The target is a GAF domain-containing protein from Caulobacter vibrioides, and the binder is a nanobody (VHH) of 120 residues.

Target sequence: MLNPLYAPGGRPGHLALVTVAGFAARAEGRLFDDPQGRRPGLGARRHAFRNSAPPSDISRRPRYIRAMAEAFNDITLSADKATRYAEVADEIASVLDGEPNLTARMATVASMLANSFDSYFWAGFYVVDPTKERELVVGPYQGTLGCLRIAFGRGVCGAAAATGQTQLVPDVHAFPGHIACDGRSQSEIVVPVFDPDGRLIAVFDVDSDKPAAFDEIDQAWLEKILKATFG

Starting nanobody: QVQLQESGGGLVQAGGSLRLSCAASGSDFLIIYMGWYRQAPGKQRELLASITITGKTYYADSVKDRFTISRDNAKNTVYLQINSLKPEDTAVYYCNSAARDEDGFNDVYWGQGTQVTVSS

Backbone model:
């Protein structure tokens, strides 16, 4: 490195040192002439449903029927969440197919999950610092400015890193030693992320400004997505 | 280590105004976020307003039209202007901060609180 006459083997170091200024000259004109903006309307034509006869008014039924309808509604909302996770998981896998870069994979996961669920107020990775013992540093994320470094065992992220187990926190104010870098956080889930060798490489942290926003469905799907993406 | 000092509380008549201040002091820290909370007796502490290092602000719906958060970076001080005060605004007002130390770790600090009492 100190004395290479060339950068043989295709090392990008010589490109990084020399091409920074040259790269700016390539943006001219091509962005405005791009004809690949095919009409999105090919798939936009929805099946035209008429509103059929209105469904029965559940609120007019006996109390035990209304109680069962309310319980059924809770099951339906859970199934809708699980269905949405399954869709997003497939989309993440498709977008990342063939992409080996860890930063690109993390940034994509954070972006796609944060944009798919209203409960996600903040979503991102805290990465194990390979040069330090038991310390996390903020990686790719979506949301307001996050914490920079978190020690293992400190806060929800530190607990997930130290235990290697998902931390599902329905009320952050009841979590001893909670570290909040934004005061709007009310609930949190943190999922540890392992590489194919089973080594901890990060934690995935999701905060919500809603209480009890996360449950076992979020945990199961996030663990599945993260294992498929990084494991 | 960061210390937060609130000031500007007191007794005020309904319809009046106060300006609360929170001065941050200490060595080798960077303020990432500052927020104002209040807690009335028997109630949970509630976030009222916040401002980040980039200047983004947040306001709770209950105070959005009456309260204004601002800061003076040269003084490491954050202000809460509280206007059109009502008896239900009576509470202890606290500031807090997320601050980053020179080693890059964030921690959260709280002030001691300042009493605001609104008489009818």

Both chains are numbered sequentially, so nanobody positions follow no antibody scheme. The site on the target is mostly loop. One stretch runs from T144 through G146, C147 and L148 into a strand carrying R149, I150 and A151, and another runs from I179 to R184. The strand residue E135 and the loop residues M1 and R154 complete the surface.

Every structure and binding outcome here comes from calculation, not experiment. Each variant is made from the best design so far, called the parent, and compared with it.

## Variant 1: T52->E

T52->E, in CDR2, is predicted to be advantageous. The starting nanobody cannot be placed on the target with confidence, so there are no threonine contacts to compare. In the variant, E52 lies close to the target's D182, a pairing of like charges that should if anything repel. The contacts therefore do not explain the gain. This variant becomes the parent.

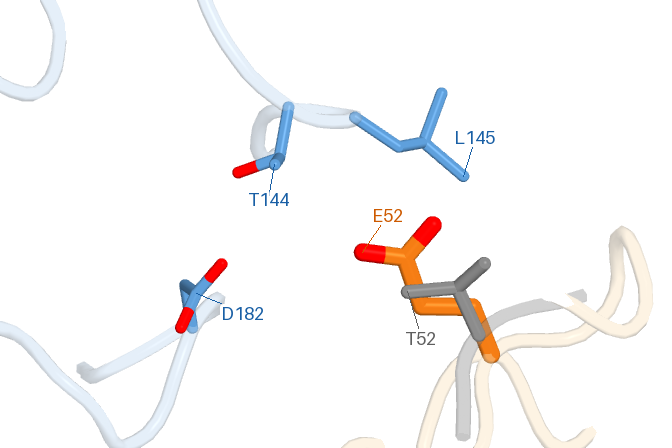
T52->E with target residues T144, L145 and D182; in the close-ups the old side chain is gray, the new one orange and the target's residues blue. Dashes in these pictures mark polar contacts in a single prediction; a bond that most other predictions lack is treated as absent in the text.

## Variant 2: N106->D

Predicted affinity rises with N106->D in CDR3. The asparagine rests against the target's C147 and C181. The aspartate does too, but it also hydrogen bonds to the backbone of target L148, and its main chain pairs with that of R149. Elsewhere, the binder's Y33 and A98 settle against C181, and its V108 against I179.

The two side chains are nearly the same shape, but a carboxylate is the stronger acceptor for a backbone NH. It plausibly anchors CDR3 and helps the surrounding residues seat. D106 is carried forward.

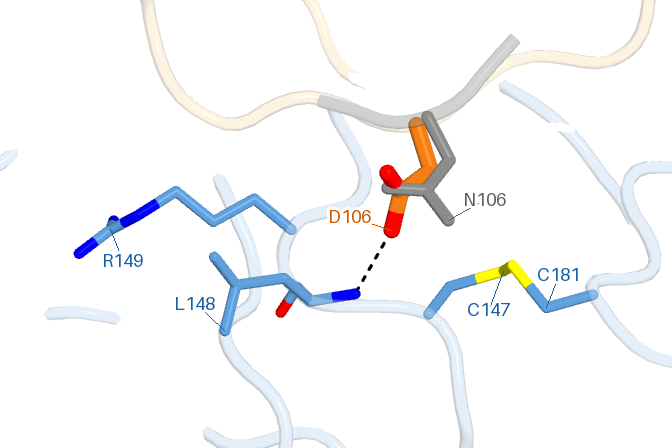
N106->D with the target's C147, L148, R149 and C181.

## Variant 3: F29->D and A98->N

Combining F29->D in CDR1 with A98->N in CDR3 gives a better predicted binder. Position 29 has no persistent contact with the target as either residue. A98 lies against target C181, whereas N98 only grazes C147, A180 and C181. The binder's R100 gains a hydrogen bond to the backbone of target G146, while its Y33 and D106 lose their packing against C181.

The benefit may be indirect, through the new R100 bond, but it cannot be assigned to either mutation alone. Both pass into the new parent.

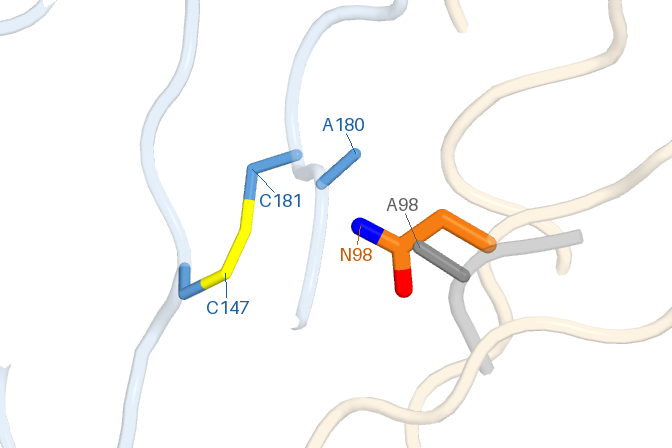
A98->N with the target's C147, A180 and C181.

## Variant 4: K56->S

K56->S, in CDR2, is predicted to be tolerated, with no clear gain or loss. The lysine sits near the target's R184, another positive charge, while the serine makes no lasting contact, and the pose shifts. Relieving that repulsion might be expected to help, but long, flexible side chains can perhaps avoid each other at little cost. The parent keeps K56.

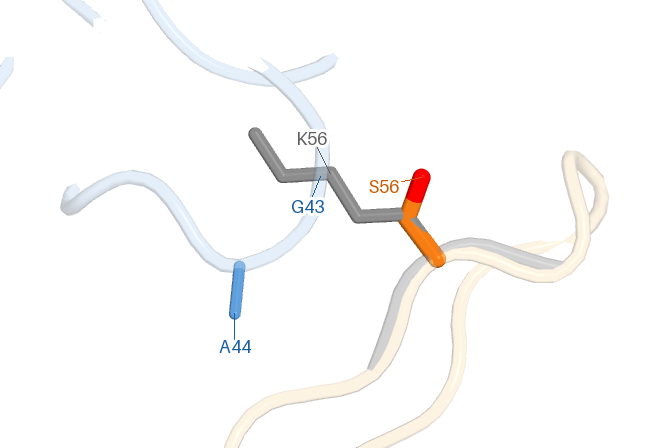
K56->S, with the parent laid onto the new pose and target residues G43 and A44 drawn.

## Variant 5: V108->E

With V108->E in CDR3, predicted affinity stays about level. The valine makes a hydrophobic contact with target I179, whereas the glutamate only brushes H178 and A180. Meanwhile the binder's N98 picks up a hydrogen bond to the backbone of A180, which may offset the lost packing. The mutation is not kept.

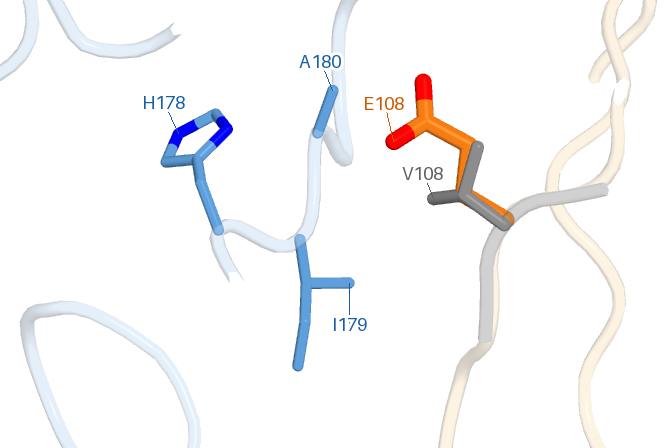
V108->E with the target's H178, I179 and A180.

## Variant 6: I32->G and F105->D

I32->G in CDR1 and F105->D in CDR3 are together predicted to be severely damaging. In the parent, I32 makes only glancing contact with target L145, but F105 lies across E135, R149, I150 and A151. The variant has no reliable placement on the target.

Replacing a broad aromatic ring with a small carboxylate, next to the acidic E135, is the likelier cause. Glycine could also loosen CDR1, however, and the pair does not separate these effects. Both mutations are dropped.

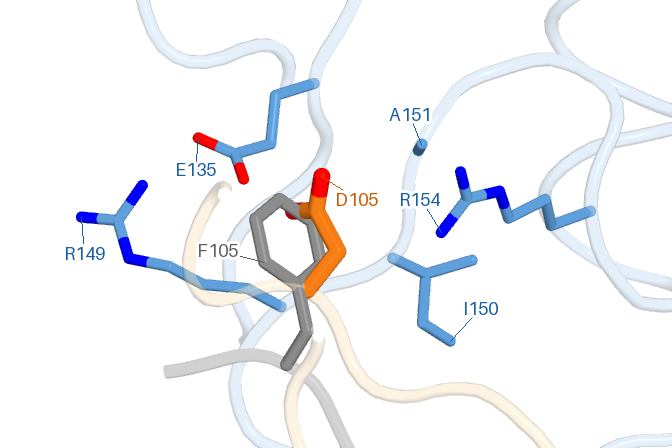
F105->D with the target's E135, R149, I150, A151 and R154.

## Variant 7: F105->Y and D106->A

The CDR3 pair F105->Y and D106->A is strongly disfavored by the calculation. In the parent, F105 covers the strand residues of the site, while D106 sits against target C147 and bonds to the L148 backbone. No dependable pose emerges for the variant. Alanine cannot make that side-chain hydrogen bond, and tyrosine brings a hydroxyl that must be accommodated, so either could contribute. The parent stands.

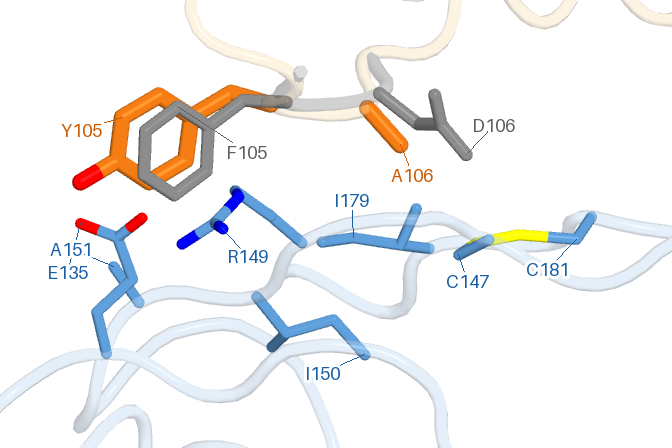
F105->Y and D106->A laid onto the parent's pose, with target residues E135, C147, R149, I150, A151, I179 and C181.

## Variant 8: G104->A and D106->E

G104->A with D106->E, both in CDR3, makes a poorer predicted binder. A104 retains the glycine's main-chain hydrogen bond with target R149 and adds packing against L148 and R149. E106 still touches target C147 but loses the bond to the L148 backbone. The pose moves, and the binder's R100 releases the G146 backbone as its N98 bonds to that of A180.

Glutamate preserves the charge, so its extra methylene may carry the carboxylate past its partner, although the alanine could also be what displaces the loop. Neither is retained.

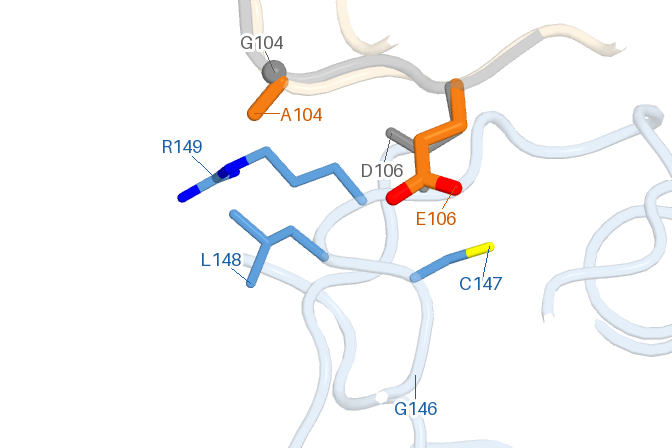
G104->A and D106->E, with the parent laid onto the new pose and target residues G146, C147, L148 and R149 drawn.

## Variant 9: Y33->V and Y58->V

When Y33->V in CDR1 is joined by Y58->V in CDR2, predicted affinity falls. Y33 hydrogen bonds to the backbone of target G183, whereas V33, short and without a hydroxyl, merely skims C181. Position 58 leans on target R184 as either tyrosine or valine, and the nanobody changes its seating.

The lost Y33 bond is the most visible cost, but valine also offers an arginine less surface than a flat ring does, so both mutations may matter. The tyrosines stay.

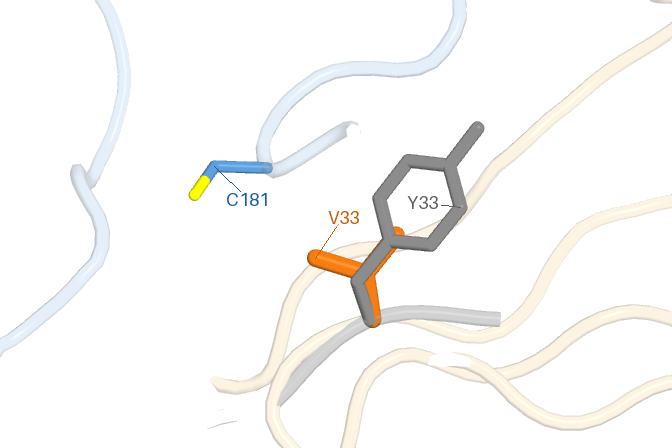
Y33->V, with the parent laid onto the new pose and target C181 drawn.

## Variant 10: F105->Y

On its own, F105->Y in CDR3 is predicted to be harmful. The tyrosine covers the same target residues as the phenylalanine, E135, R149, I150 and A151, and even adds a hydrogen bond to E135. The contacts do not account for the loss, though stripping water from the hydroxyl and carboxylate may cost more than the bond returns.

The drop is smaller than in variant 7, which suggests that D106->A adds damage of its own there. The parent keeps F105.

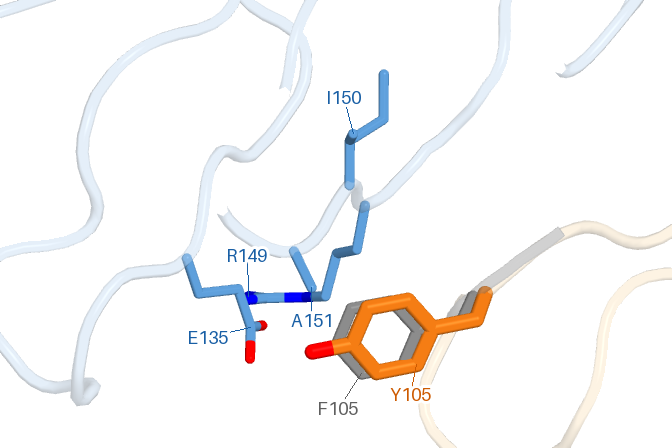
F105->Y with the target's E135, R149, I150 and A151.

## Variant 11: N98->I

N98->I, in CDR3, is predicted to be harmless but brings no advantage. Where the asparagine only grazes the target, the isoleucine packs against C181. The pose adjusts, and the binder's D106 also regains contact with that cysteine. Since a polar and a hydrophobic residue fare alike, closer packing here seems to be worth little. N98 remains.

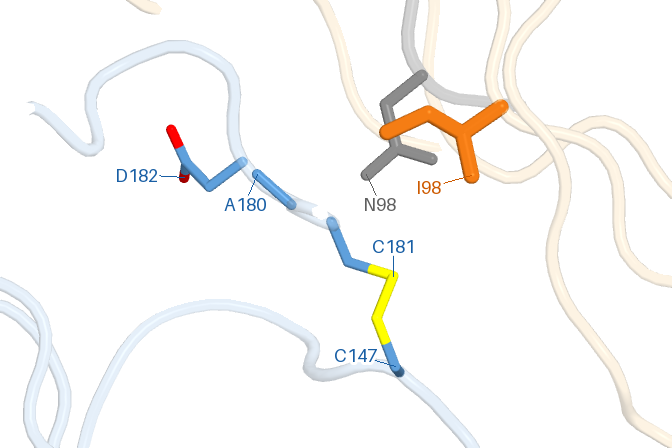
N98->I with the target's C147, A180, C181 and D182.

## Variant 12: D103->A

D103->A, in CDR3, leaves predicted affinity essentially unchanged. Aspartate and alanine alike make only marginal contact with target R149. An acid near an arginine invites thoughts of a salt bridge, but none is modelled, which probably explains why the charge is dispensable. The parent is unchanged.

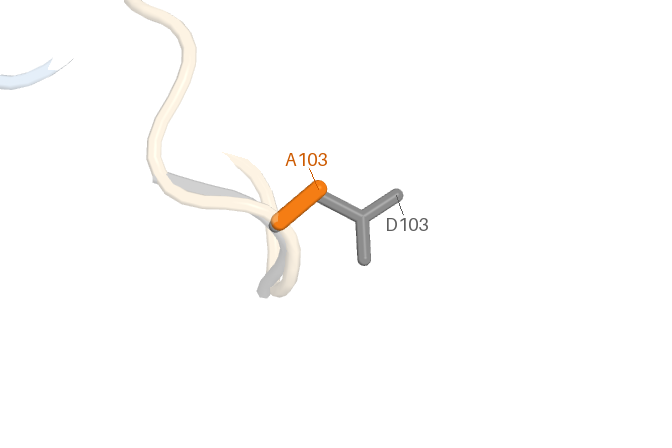
D103->A, with no target residue near enough to be drawn.

## Variant 13: D106->Y

Predicted affinity falls sharply with D106->Y in CDR3. The aspartate fits against target C147 and bonds to the L148 backbone, whereas the tyrosine variant cannot be docked with confidence. The ring is probably too large for the space, and it lacks the carboxylate. Taken with the asparagine, alanine and glutamate designs, this suggests that the position needs both short reach and negative charge. D106 stays.

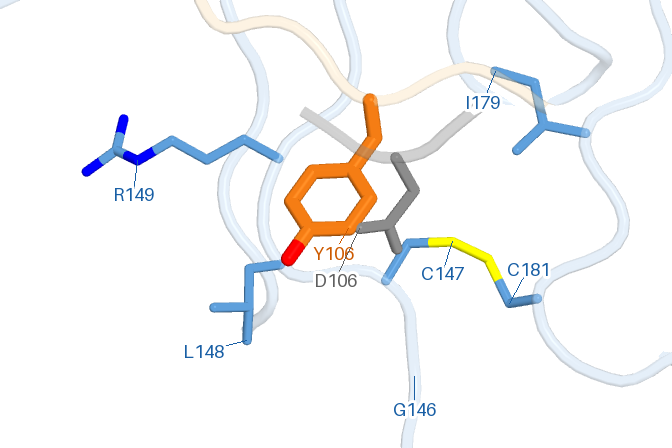
D106->Y with the target's G146, C147, L148, R149, I179 and C181.

## Variant 14: R100->W

R100->W, in CDR3, yields a far poorer predicted binder. The arginine hydrogen bonds to the backbone of target G146 and lies along L148. With tryptophan, the complex has no well-defined arrangement. Arginine combines a flexible aliphatic stem with hydrogen bond donors at its tip, and a rigid indole presumably cannot serve both the leucine and the backbone carbonyl. The parent keeps R100.

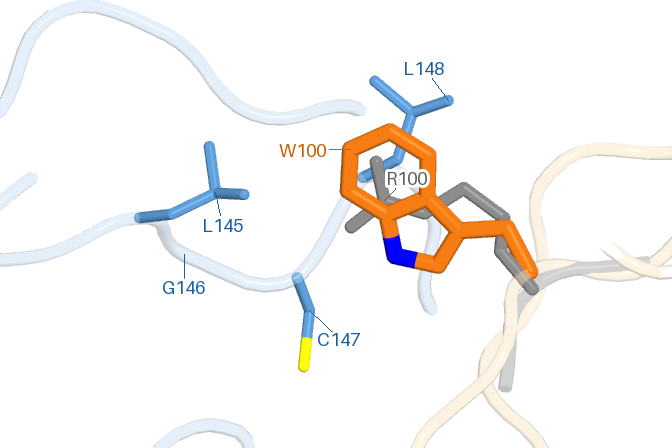
R100->W with the target's L145, G146, C147 and L148.

## Variant 15: G104->W

G104->W, in CDR3, is disfavored by the calculation. The main-chain hydrogen bond with target R149 survives and the indole adds contact with L148 and R149, but the pose shifts. The alanine in variant 8 shows the same pattern, though alongside another mutation. A side chain here may disturb a loop conformation or close approach that glycine allows, outweighing the added packing. G104 is retained.

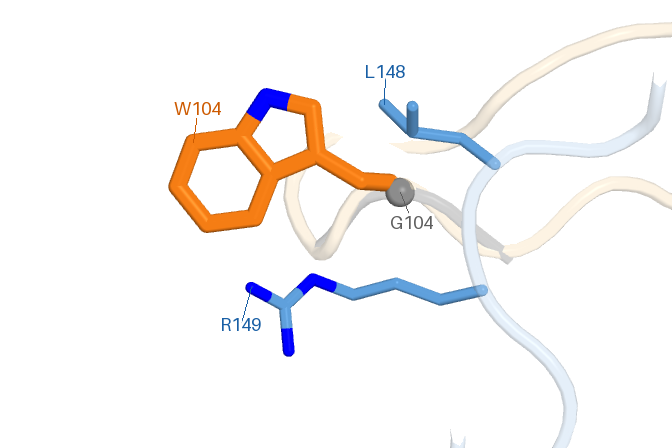
G104->W with the target's L148 and R149.

## The final design

The best design is variant 3, which carries F29->D, T52->E, A98->N and N106->D. It is a far better predicted binder than the start, and its interface is modelled with moderate confidence.

Final nanobody: QVQLQESGGGLVQAGGSLRLSCAASGSDDLIIYMGWYRQAPGKQRELLASIEITGKTYYADSVKDRFTISRDNAKNTVYLQINSLKPEDTAVYYCNSNARDEDGFDDVYWGQGTQVTVSS

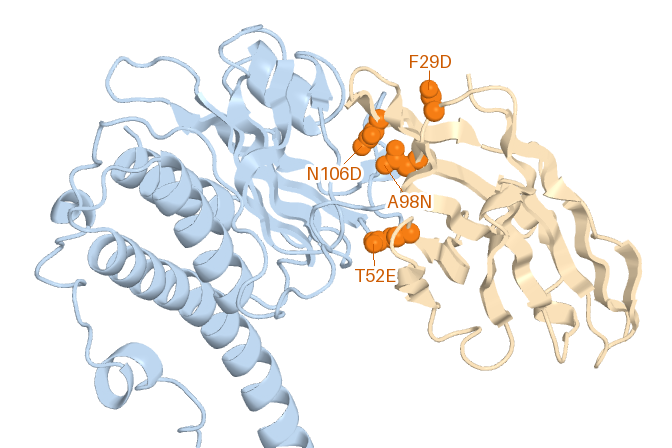
The whole final complex, with the target pale blue, the binder pale orange and the side chains that differ from the start as orange spheres.

## What this target wants from a binder

The predictions favor a CDR3 that hydrogen bonds to the target's backbone from G146 to R149. That means arginine at binder position 100 to reach G146, glycine at 104 to pair with R149, and aspartate at 106 to engage L148. Phenylalanine at 105 covers the adjoining strand residues and is preferred even to tyrosine. The binder's D107 also forms a modelled salt bridge with target R154, though no variant tests it.

At the target's G183 and R184, the calculation prefers tyrosines at binder positions 33 and 58 to a pair of valines. The binder's framework L47 rests on the same loop and its L30 meets target M1, both untested. Glutamate is favored over threonine at binder position 52, for reasons the contacts leave open. Positions 56, 98, 103 and 108 each tolerate a chemically different side chain and look the most forgiving.

The predictions argue against bulk at binder position 104, added polarity at 105, tryptophan at 100 and replacing the aspartate at 106. They also give no reliable reward for simply adding a contact or removing a like-charge neighbour. What they appear to favor is a precise fit of CDR3 along the target's backbone.